Scientist: The target is the peptidase propeptide and YPEB domain-containing protein from Aquificota, possibly just one domain of it: MLFQKSFWLNLVLLVGFSFSCPASISIEDAIRIAKPYVGEVIHSSKGQSKKTGECYYRVRGTEGTALIDAKDGKLIRFYRSR

The starting antibody Fv, numbered sequentially along each chain, is: VH: QVQLTESGPGLVAPSQSLSITCTVSGFSLTYYVDHWVRQPPGKGLEWLVVISPLGNTYYNSALKSRLSISKDNSKSQVFLKMNSLQTDDTAMYYCARLYPNWYWGQGTTLTVSS VL: DIELTQSPATLSVTPGDSVSLSCRASQSVSNSLHWYQQKSHESPRLLIKYANKLLSGIPSRFSGSGSGTDFTLSINSVETEDFGMYFCQQDTRYPLTFGGGTKLEIK

Backbone model:
């Protein structure tokens, strides 16, 4: 009872519920949305906010990095490159 | 429902300036990029310019010396301006939110004629 | 600038025929090639994005193929509403560029 129920239940809740967050747009769309901000794209990836559970695309280019909401394509944040 | 509606002067004389307004509804210009494309009668499409939510712009270099773009987010409007009009600037002018959903306005016709 | 060359310029067919429209890029655009339909006095309508991804609401008789420089739009069993202009477009880099179009007309 000590380790199995409470410990495994916490581990199962942390690990067993890792569904992909909903995404309505593709990474290709996100790259096009990001291009006016980031310039030539170098790297892109999908991420999930630990705070909200929402999916985003991280698009890094020559002028900076943009985070694009994976559901609706809104700009979340832009970090100018230096 | 997303809509983009272009409005402009219709007919202008050569050497004059053009101002076309794109009025958007169903979304905010603080979140989405706006593109402009024109189409001469019976011809193909020519991309003109893009403006981002934060004001980043890229112009088609062939027209950059004559084009400017601005917006008023509170009015949900984007303004395309073109100077030194010539007869070959006669075209249908479109604004569009291409990404992610590929929304186009219905276009507004500009005729440049004496 | 990336030039897109469409062929043929005009394609005359009878409803029920199957057709293929070609778009060739002057340099690789990977899968960044999109297909539009445009009818008289209308704005362009996107049919296919990223070479082969059919948009929701577009009839399944439309399909796209290709990558890099050579792309094809196919229409299986042309219907009367399909007559009009077809354009390809790339967005690998600015400026965005369009092909000159293929006119699909009734024979």
């Amino acid at each position: 009872m000590l380790f199995q129920k409470s410990f495994w239940l916490n581990l199962v809740l942390l690990v067993g519920f890792s569904f992909s967050c909903p995404a309505s747009i593709s990474i290709e769309d996100a790259i096009r949305i990001a291009k006016p901000y980031v310039g030539e794209v170098i790297h892109s990836s999908k991420g999930q906010s630990k705070k909200t559970g929402e999916c985003y695309y991280r698009v890094r280019g020559t002028e900076g990095t943009a985070l694009i909401d994976a559901k609706d394509g809104k700009l979340i944040r832009f970090y100018r490159s230096r | 429902q997303v809509q983009l509606t272009e409005s402009g002067p219709g007919l202008v004389a050569p050497s004059q300036s053009l101002s076309i307004t794109c009025t958007v509804s169903g979304f905010s210009l603080t979140y989405y990029v706006d593109h402009w494309v024109r189409q001469p009668p019976g011809k193909g499409l020519e991309w003109l310019v893009v403006i981002s939510p934060l004001g980043n712009t890229y112009y088609n270099s062939a027209l950059k010396s004559r084009l400017s773009i601005s917006k008023d987010n509170s009015k949900s409007q984007v303004f395309l301006k073109m100077n030194s009009l010539q007869t070959d600037d006669t075209a249908m002018y479109y604004c569009a939110r291409l990404y992610p959903n590929w929304y186009w306005g219905q276009g507004t016709t500009l005729t440049v004629s004496s | 600038d990336i030039e897109l060359t469409q062929s043929p310029a005009t394609l005359s067919v009878t409803p029920g025929d199957s057709v293929s429209l070609s778009c060739r890029a002057s340099q690789s655009v990977s899968n960044s090639l999109h297909w539009y339909q445009q009818k008289s006095h209308e704005s362009p309508r996107l049919l296919i994005k990223y070479a082969n991804k059919l948009l929701s609401g577009i009839p399944s008789r439309f399909s796209g193929s290709g990558s890099g420089t050579d792309f094809t739009l196919s229409i299986n069993s042309v219907e009367t509403e399909d007559f009009g202009m077809y354009f390809c477009q790339q967005d690998t880099r600015y400026p965005l560029t369009f092909g000159g179009g293929t006119k699909l007309e009734i024979k």

All structures and binding effects here are computed rather than measured, so they may be mistaken.

Is predicted binding preserved in the VH P53R mutant?

Colleague: No, it's greatly reduced. In the parent, VH Pro53 in CDR-H2 rests against target Tyr37, but the mutant has no reliable bound structure. A long, charged arginine probably suits this spot less than a compact, nonpolar ring.

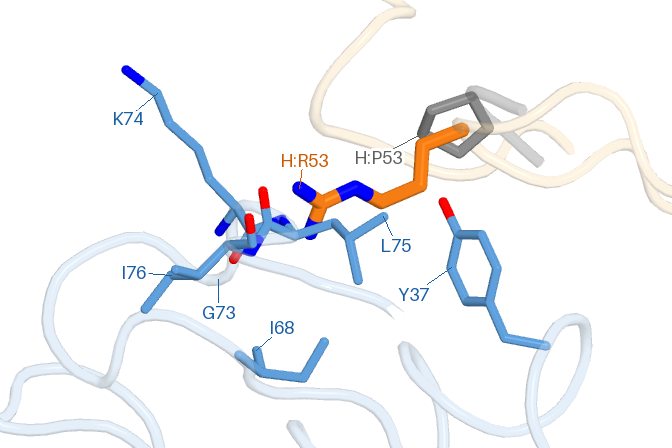
VH P53R overlaid on the parent's pose near target Tyr37 and Leu75, with the old side chain gray, the new one orange and target residues blue. The close-ups each come from a single predicted structure, whose polar contacts are dashed; the discussion ignores those that don't recur across predictions.

Scientist: Does the antibody bind better with VH Y32F and Y58M?

Colleague: No, it's predicted to bind worse. In CDR-H1, VH Phe32 still touches target Asp72 and Lys74, but the tyrosine's hydrogen bond to the Asp72 backbone is gone. In CDR-H2, VH Met58 only grazes target Pro36, where the old ring lay against it. New backbone bonds to target Leu75 and Lys35 apparently don't compensate. Either substitution could be responsible.

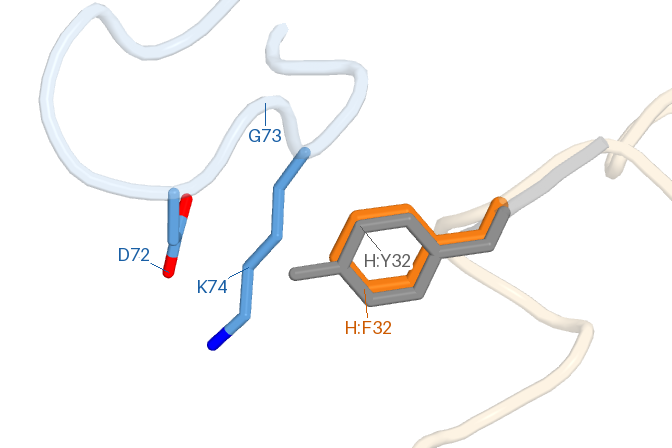
VH Y32F beside target Asp72, Gly73 and Lys74.

Scientist: Does VH Y31D weaken or strengthen the association?

Colleague: On this parent, it's predicted to weaken it sharply. VH Tyr31 in CDR-H1 lies against target Lys74, and the mutant cannot be placed with confidence. Aspartate could in principle pair with lysine, so the contacts don't explain this.

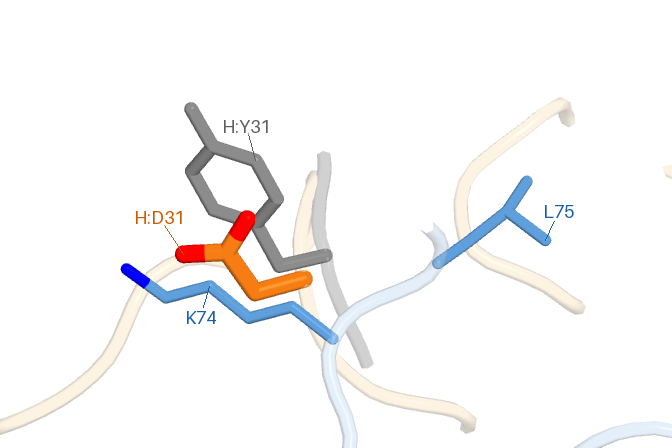
VH Y31D overlaid on the parent's pose near target Lys74 and Leu75.

Scientist: Is VH S52N with P100L predicted to improve on the parent?

Colleague: No, it's a large step backward. VH Ser52 in CDR-H2 touches target Tyr37, while VH Pro100 in CDR-H3 fits against target Ile25, Asp29 and Ile33. No convincing complex emerges for the mutant. Either larger side chain might crowd the interface, or losing proline might reshape CDR-H3.

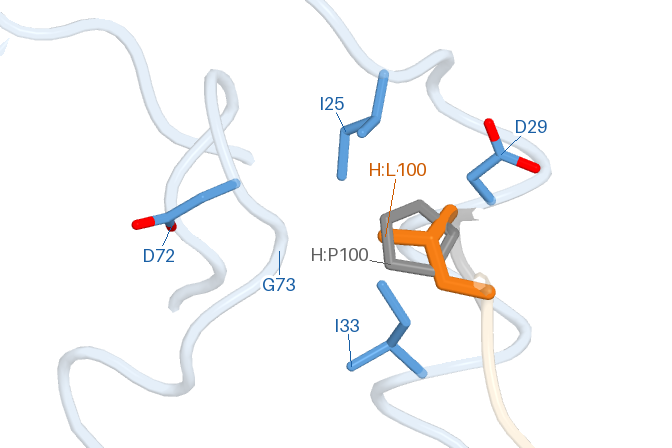
VH P100L near target Ile25, Asp29 and Ile33.

Scientist: Does binding survive VH W102V?

Colleague: No, predicted binding falls steeply. VH Trp102 in CDR-H3 only brushes target Asp29, yet the mutant has no dependable placement. That contact hardly explains the loss; perhaps the large ring supports the loop or the pairing of VH with VL.

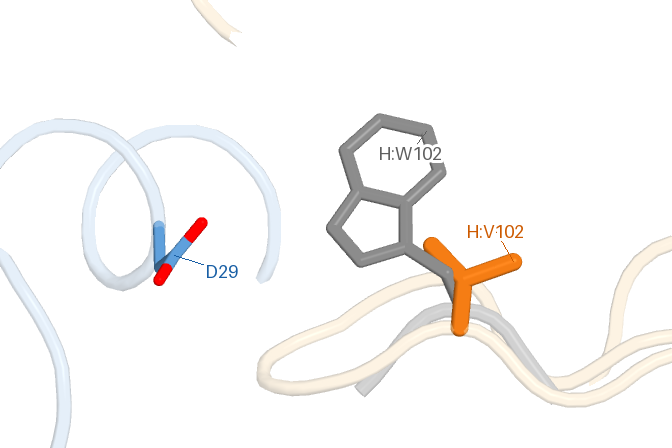
VH W102V overlaid on the parent's pose near target Asp29.

Scientist: Is binding better with VH N56W?

Colleague: No, it's expected to be far worse. VH Asn56 in CDR-H2 hydrogen-bonds to the backbone of target Pro36. With tryptophan the bound arrangement becomes uncertain, possibly because there is too little room for the ring.

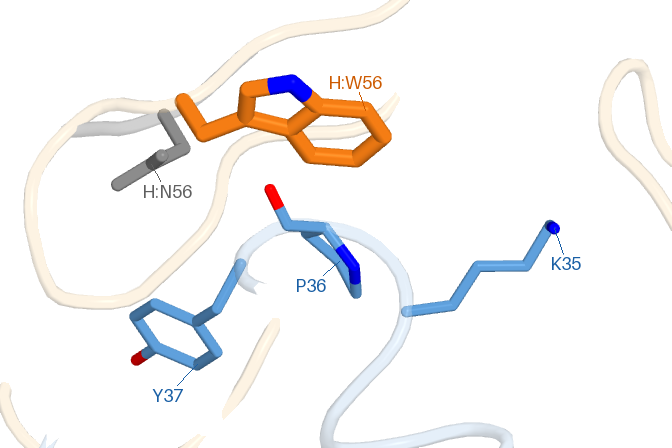
VH N56W overlaid on the parent's pose near target Lys35, Pro36 and Tyr37.

Scientist: Do VH L54I and Y58R together weaken or strengthen the association?

Colleague: They strengthen it in the prediction, and this mutant becomes the parent. VH Arg58 keeps the contact with target Pro36, adds a hydrogen bond to its backbone and forms a salt bridge with target Glu63. Also in CDR-H2, VH Ile54 still touches target Tyr37 and Phe78 but loses Leu75. VL Asp91 and Thr92 gain backbone hydrogen bonds to target Lys35. Arginine's reach and charge are a plausible explanation, though the pair doesn't separate the two substitutions.

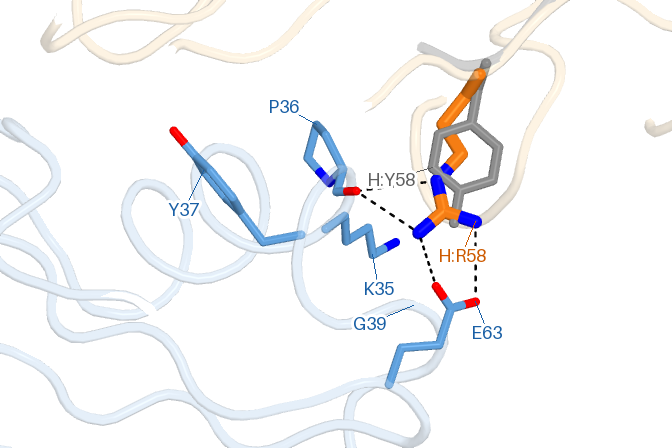
VH Y58R near target Pro36 and Glu63.

Scientist: Is VH V50I with S52T a predicted improvement on this new parent?

Colleague: No, it's roughly equal, so neither is kept. In CDR-H2, VH Ile50 touches target Pro36 as valine does, and VH Thr52 reaches that proline as well as target Tyr37. Meanwhile, VH Asn56 loses its hydrogen bond and VL Tyr94 loses contact with target Lys35. The gains and losses may cancel.

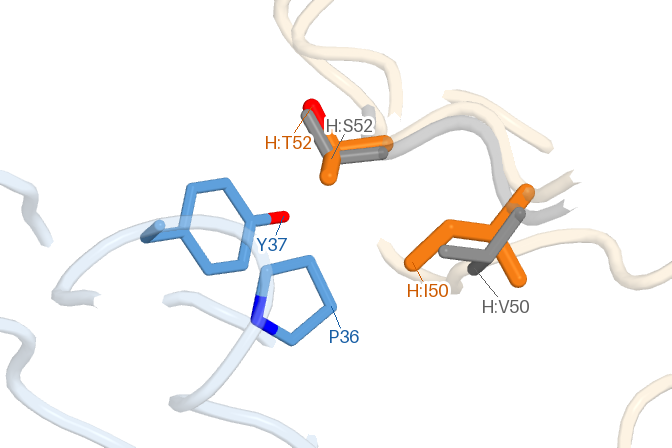
VH V50I and S52T beside target Pro36 and Tyr37.

Scientist: Is binding preserved with VH S52F and Y99M?

Colleague: No, it's predicted to be much reduced. In the parent, VH Ser52 meets target Tyr37, and VH Tyr99 in CDR-H3 lies against target Arg32. The mutant yields no trustworthy complex. Phenylalanine may be too bulky, or methionine may be a poor replacement for a flat ring.

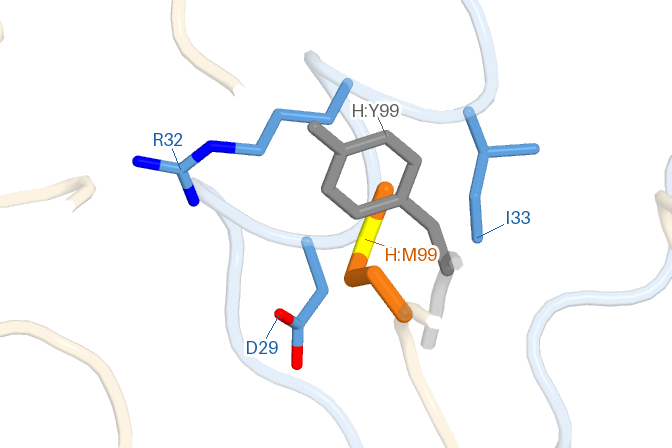
VH Y99M near target Asp29, Arg32 and Ile33.

Scientist: Does the antibody bind better with VL S32R?

Colleague: No, modelled binding is far worse. VL Ser32 in CDR-L1 hydrogen-bonds to target Arg32, whereas the mutant has no clear binding position. A second arginine there probably brings both crowding and charge repulsion.

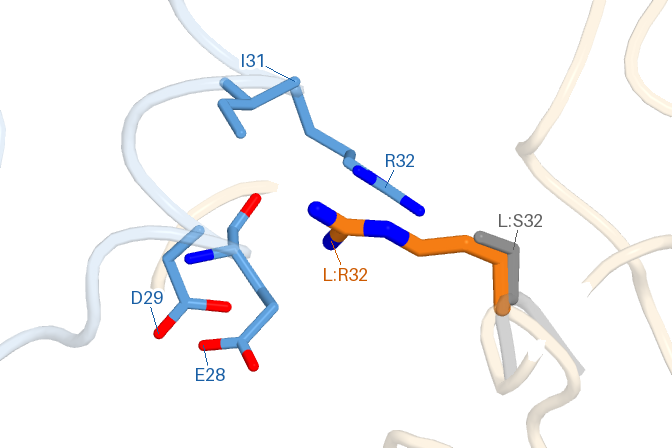
VL S32R overlaid on the parent's pose near target Glu28 and Arg32.

Scientist: Does VL D91E weaken or strengthen the association?

Colleague: It greatly weakens the predicted association. VL Asp91 in CDR-L3 makes a salt bridge with target Arg32 and a backbone hydrogen bond to target Lys35. Glutamate keeps the charge but gives no reliable complex, suggesting that one extra methylene spoils the fit.

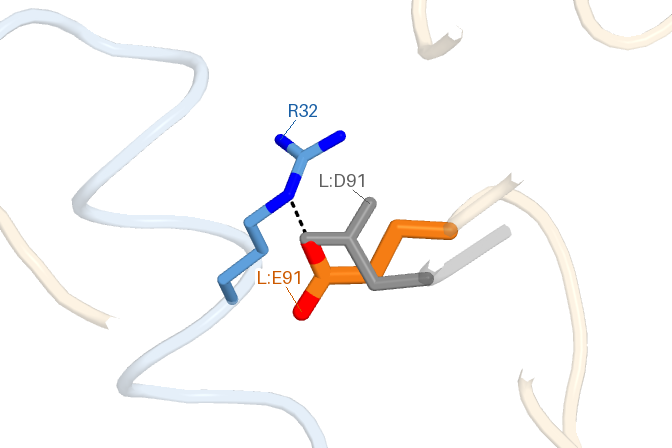
VL D91E beside target Arg32.

Scientist: Is VH R58L expected to improve on the parent?

Colleague: No, it's a big step backward. VH Leu58 makes no lasting contact, giving up arginine's packing and hydrogen bond at target Pro36 and its salt bridge with target Glu63. This single substitution shows that arginine matters in this parent, presumably because it is both long and able to make polar bonds.

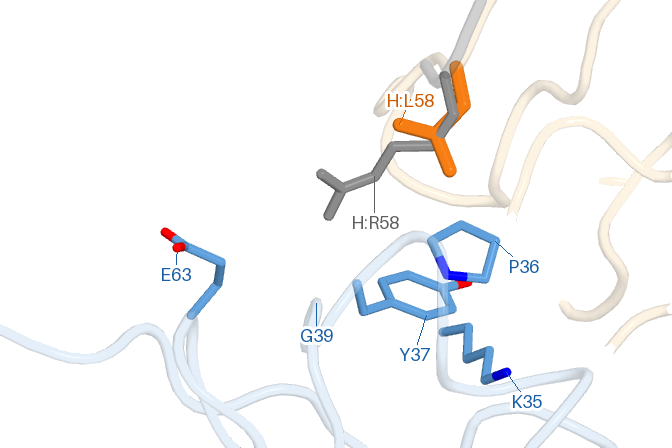
VH R58L near target Pro36 and Glu63.

Scientist: Is binding preserved in the VH N56D mutant?

Colleague: No, computed binding is reduced. VH Asp56 gains a salt bridge with target Arg80 but loses asparagine's contact with target Tyr37 and its hydrogen bond to the target Pro36 backbone. Charged aspartate cannot donate that bond, and the new pairing seems a poor trade overall.

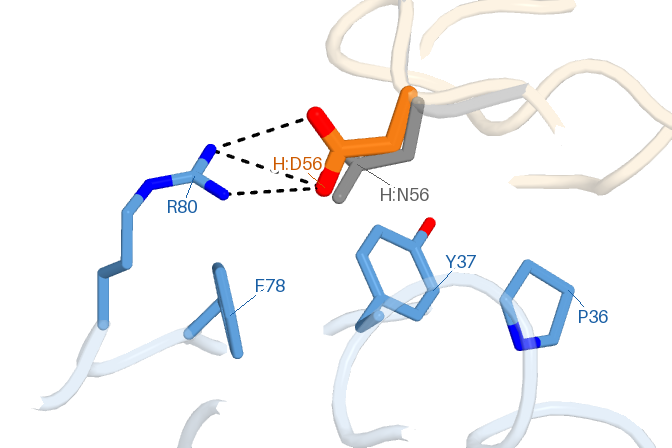
VH N56D near target Pro36, Tyr37 and Arg80.

Scientist: Is binding better with VL D91R?

Colleague: No, it's predicted to be much worse. The substitution replaces the acidic partner of target Arg32 with a longer, positive side chain, and no credible complex results. Together with the glutamate mutant, this suggests a need for a short side chain, probably an acidic one.

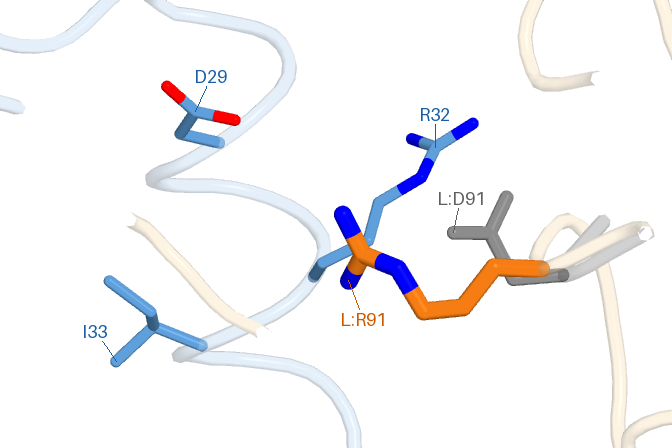
VL D91R overlaid on the parent's pose near target Asp29, Arg32 and Ile33.

Scientist: On the current parent, does VH Y31D weaken or strengthen the association?

Colleague: It's predicted to strengthen it, and this mutant becomes the parent. VH Asp31 stays against target Lys74 and adds a salt bridge to it, although the backbone bond to target Leu75 and the VH Asn56 hydrogen bond disappear. The same substitution fares badly on the starting antibody, so its benefit appears to depend on VH L54I, Y58R or both. The contacts don't show why.

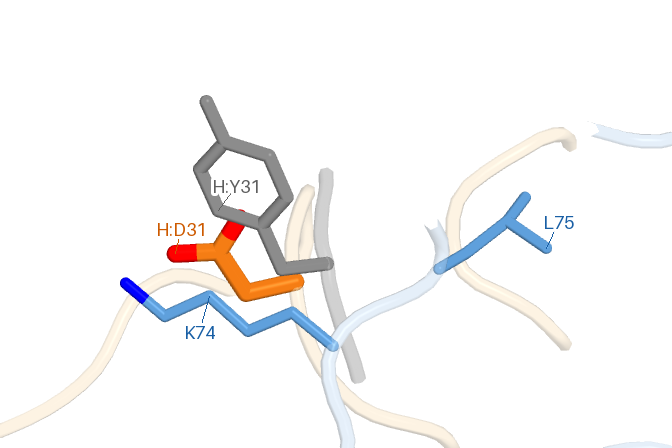
VH Y31D beside target Lys74 and Leu75.

Scientist: Is VH V50T with VL Y50F a predicted improvement?

Colleague: No, it's a major step backward. In CDR-L2, VL Phe50 still lies against target Glu28, Asp29 and Arg32, but loses tyrosine's hydrogen bonds to the first two. VH Thr50 still touches target Pro36, now bringing a polar group to a nonpolar ring, and VH Pro100 loses contact with target Asp29. Either substitution, or both, could carry the cost.

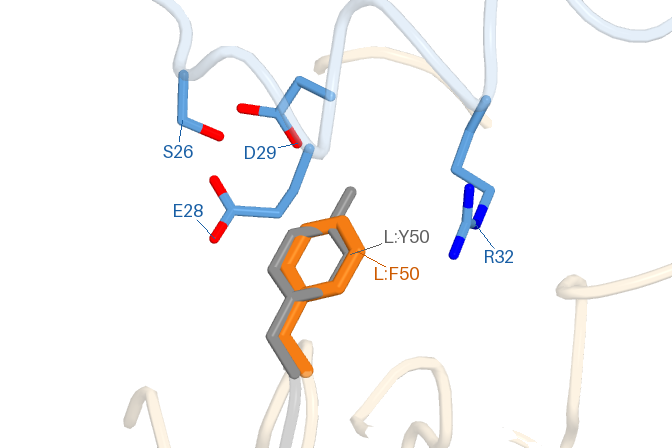
VL Y50F near target Glu28, Asp29 and Arg32.

Scientist: Is binding preserved with VH V33A?

Colleague: It's preserved and improved in the prediction, so this becomes the parent. VH Val33 in CDR-H1 only skims target Ile33 and Pro36, and alanine makes no persistent contact. A salt bridge between VL Lys53 and target Glu28 also disappears. The contacts don't explain the gain, though a smaller side chain might let neighbouring residues settle better.

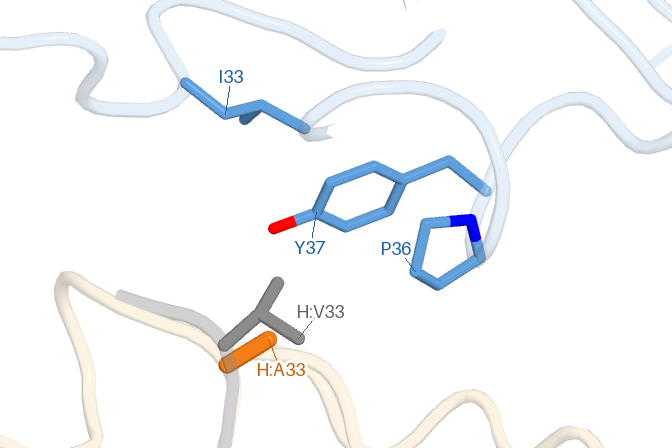
VH V33A near target Ile33, Pro36 and Tyr37.

Scientist: Does the antibody bind better with VL Y50N?

Colleague: No, predicted binding is about the same, and the parent stays. VL Asn50 trades tyrosine's packing and its hydrogen bonds to target Glu28 and Asp29 for a hydrogen bond to target Arg32, while VL Ser32 loses its own bond to that arginine. Tyrosine's contacts therefore seem replaceable, at least when another polar contact forms.

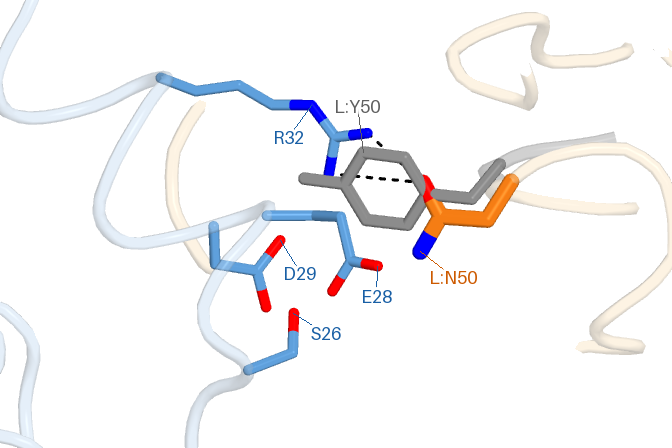
VL Y50N near target Glu28, Asp29 and Arg32.

Scientist: Which design is best overall?

Colleague: The one carrying VH Y31D, V33A, L54I and Y58R, which is predicted to bind far better than the start: VH: QVQLTESGPGLVAPSQSLSITCTVSGFSLTDYADHWVRQPPGKGLEWLVVISPIGNTRYNSALKSRLSISKDNSKSQVFLKMNSLQTDDTAMYYCARLYPNWYWGQGTTLTVSS VL: DIELTQSPATLSVTPGDSVSLSCRASQSVSNSLHWYQQKSHESPRLLIKYANKLLSGIPSRFSGSGSGTDFTLSINSVETEDFGMYFCQQDTRYPLTFGGGTKLEIK

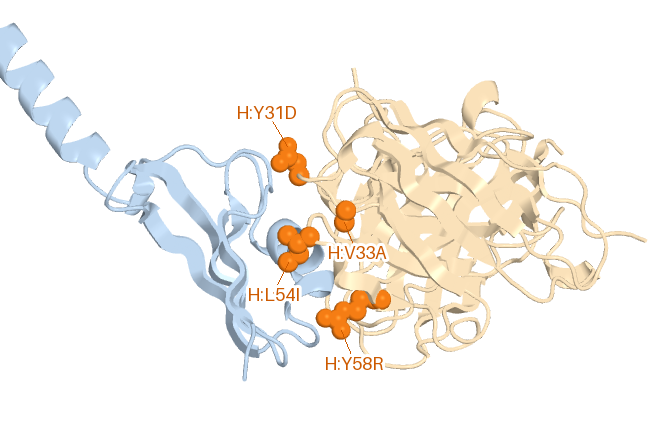
The whole final complex, with the target pale blue, the antibody pale orange and side chains that differ from the start as orange spheres.

Scientist: What does this target want from a binder?

Colleague: The predictions favor a close fit along the target's helical stretch from Glu28 to Tyr37, with well-placed charges around it. Short, acidic VL Asp91 pairs with target Arg32, and long, basic VH Arg58 spans target Pro36 and Glu63. VH Asp31 pairs with target Lys74, but helps only in the parent carrying VH Ile54 and Arg58.

They also favor compact side chains: alanine at VH 33, serine or threonine at VH 52, proline at VH 53 and serine at VL 32. VH Asn56 and Trp102 are worth keeping despite few direct contacts. VH Tyr32, Tyr99, Pro100 and a nonpolar VH 50 look useful too, though that evidence comes from paired substitutions. VL 50 accepts tyrosine or asparagine, both able to hydrogen-bond.

The predictions argue against arginine at VH 53 or facing target Arg32, a longer acid at VL 91, tryptophan or aspartate at VH 56, and leucine at VH 58. A new salt bridge alone doesn't ensure better predicted binding, so each substitution needs judging in the parent that carries it.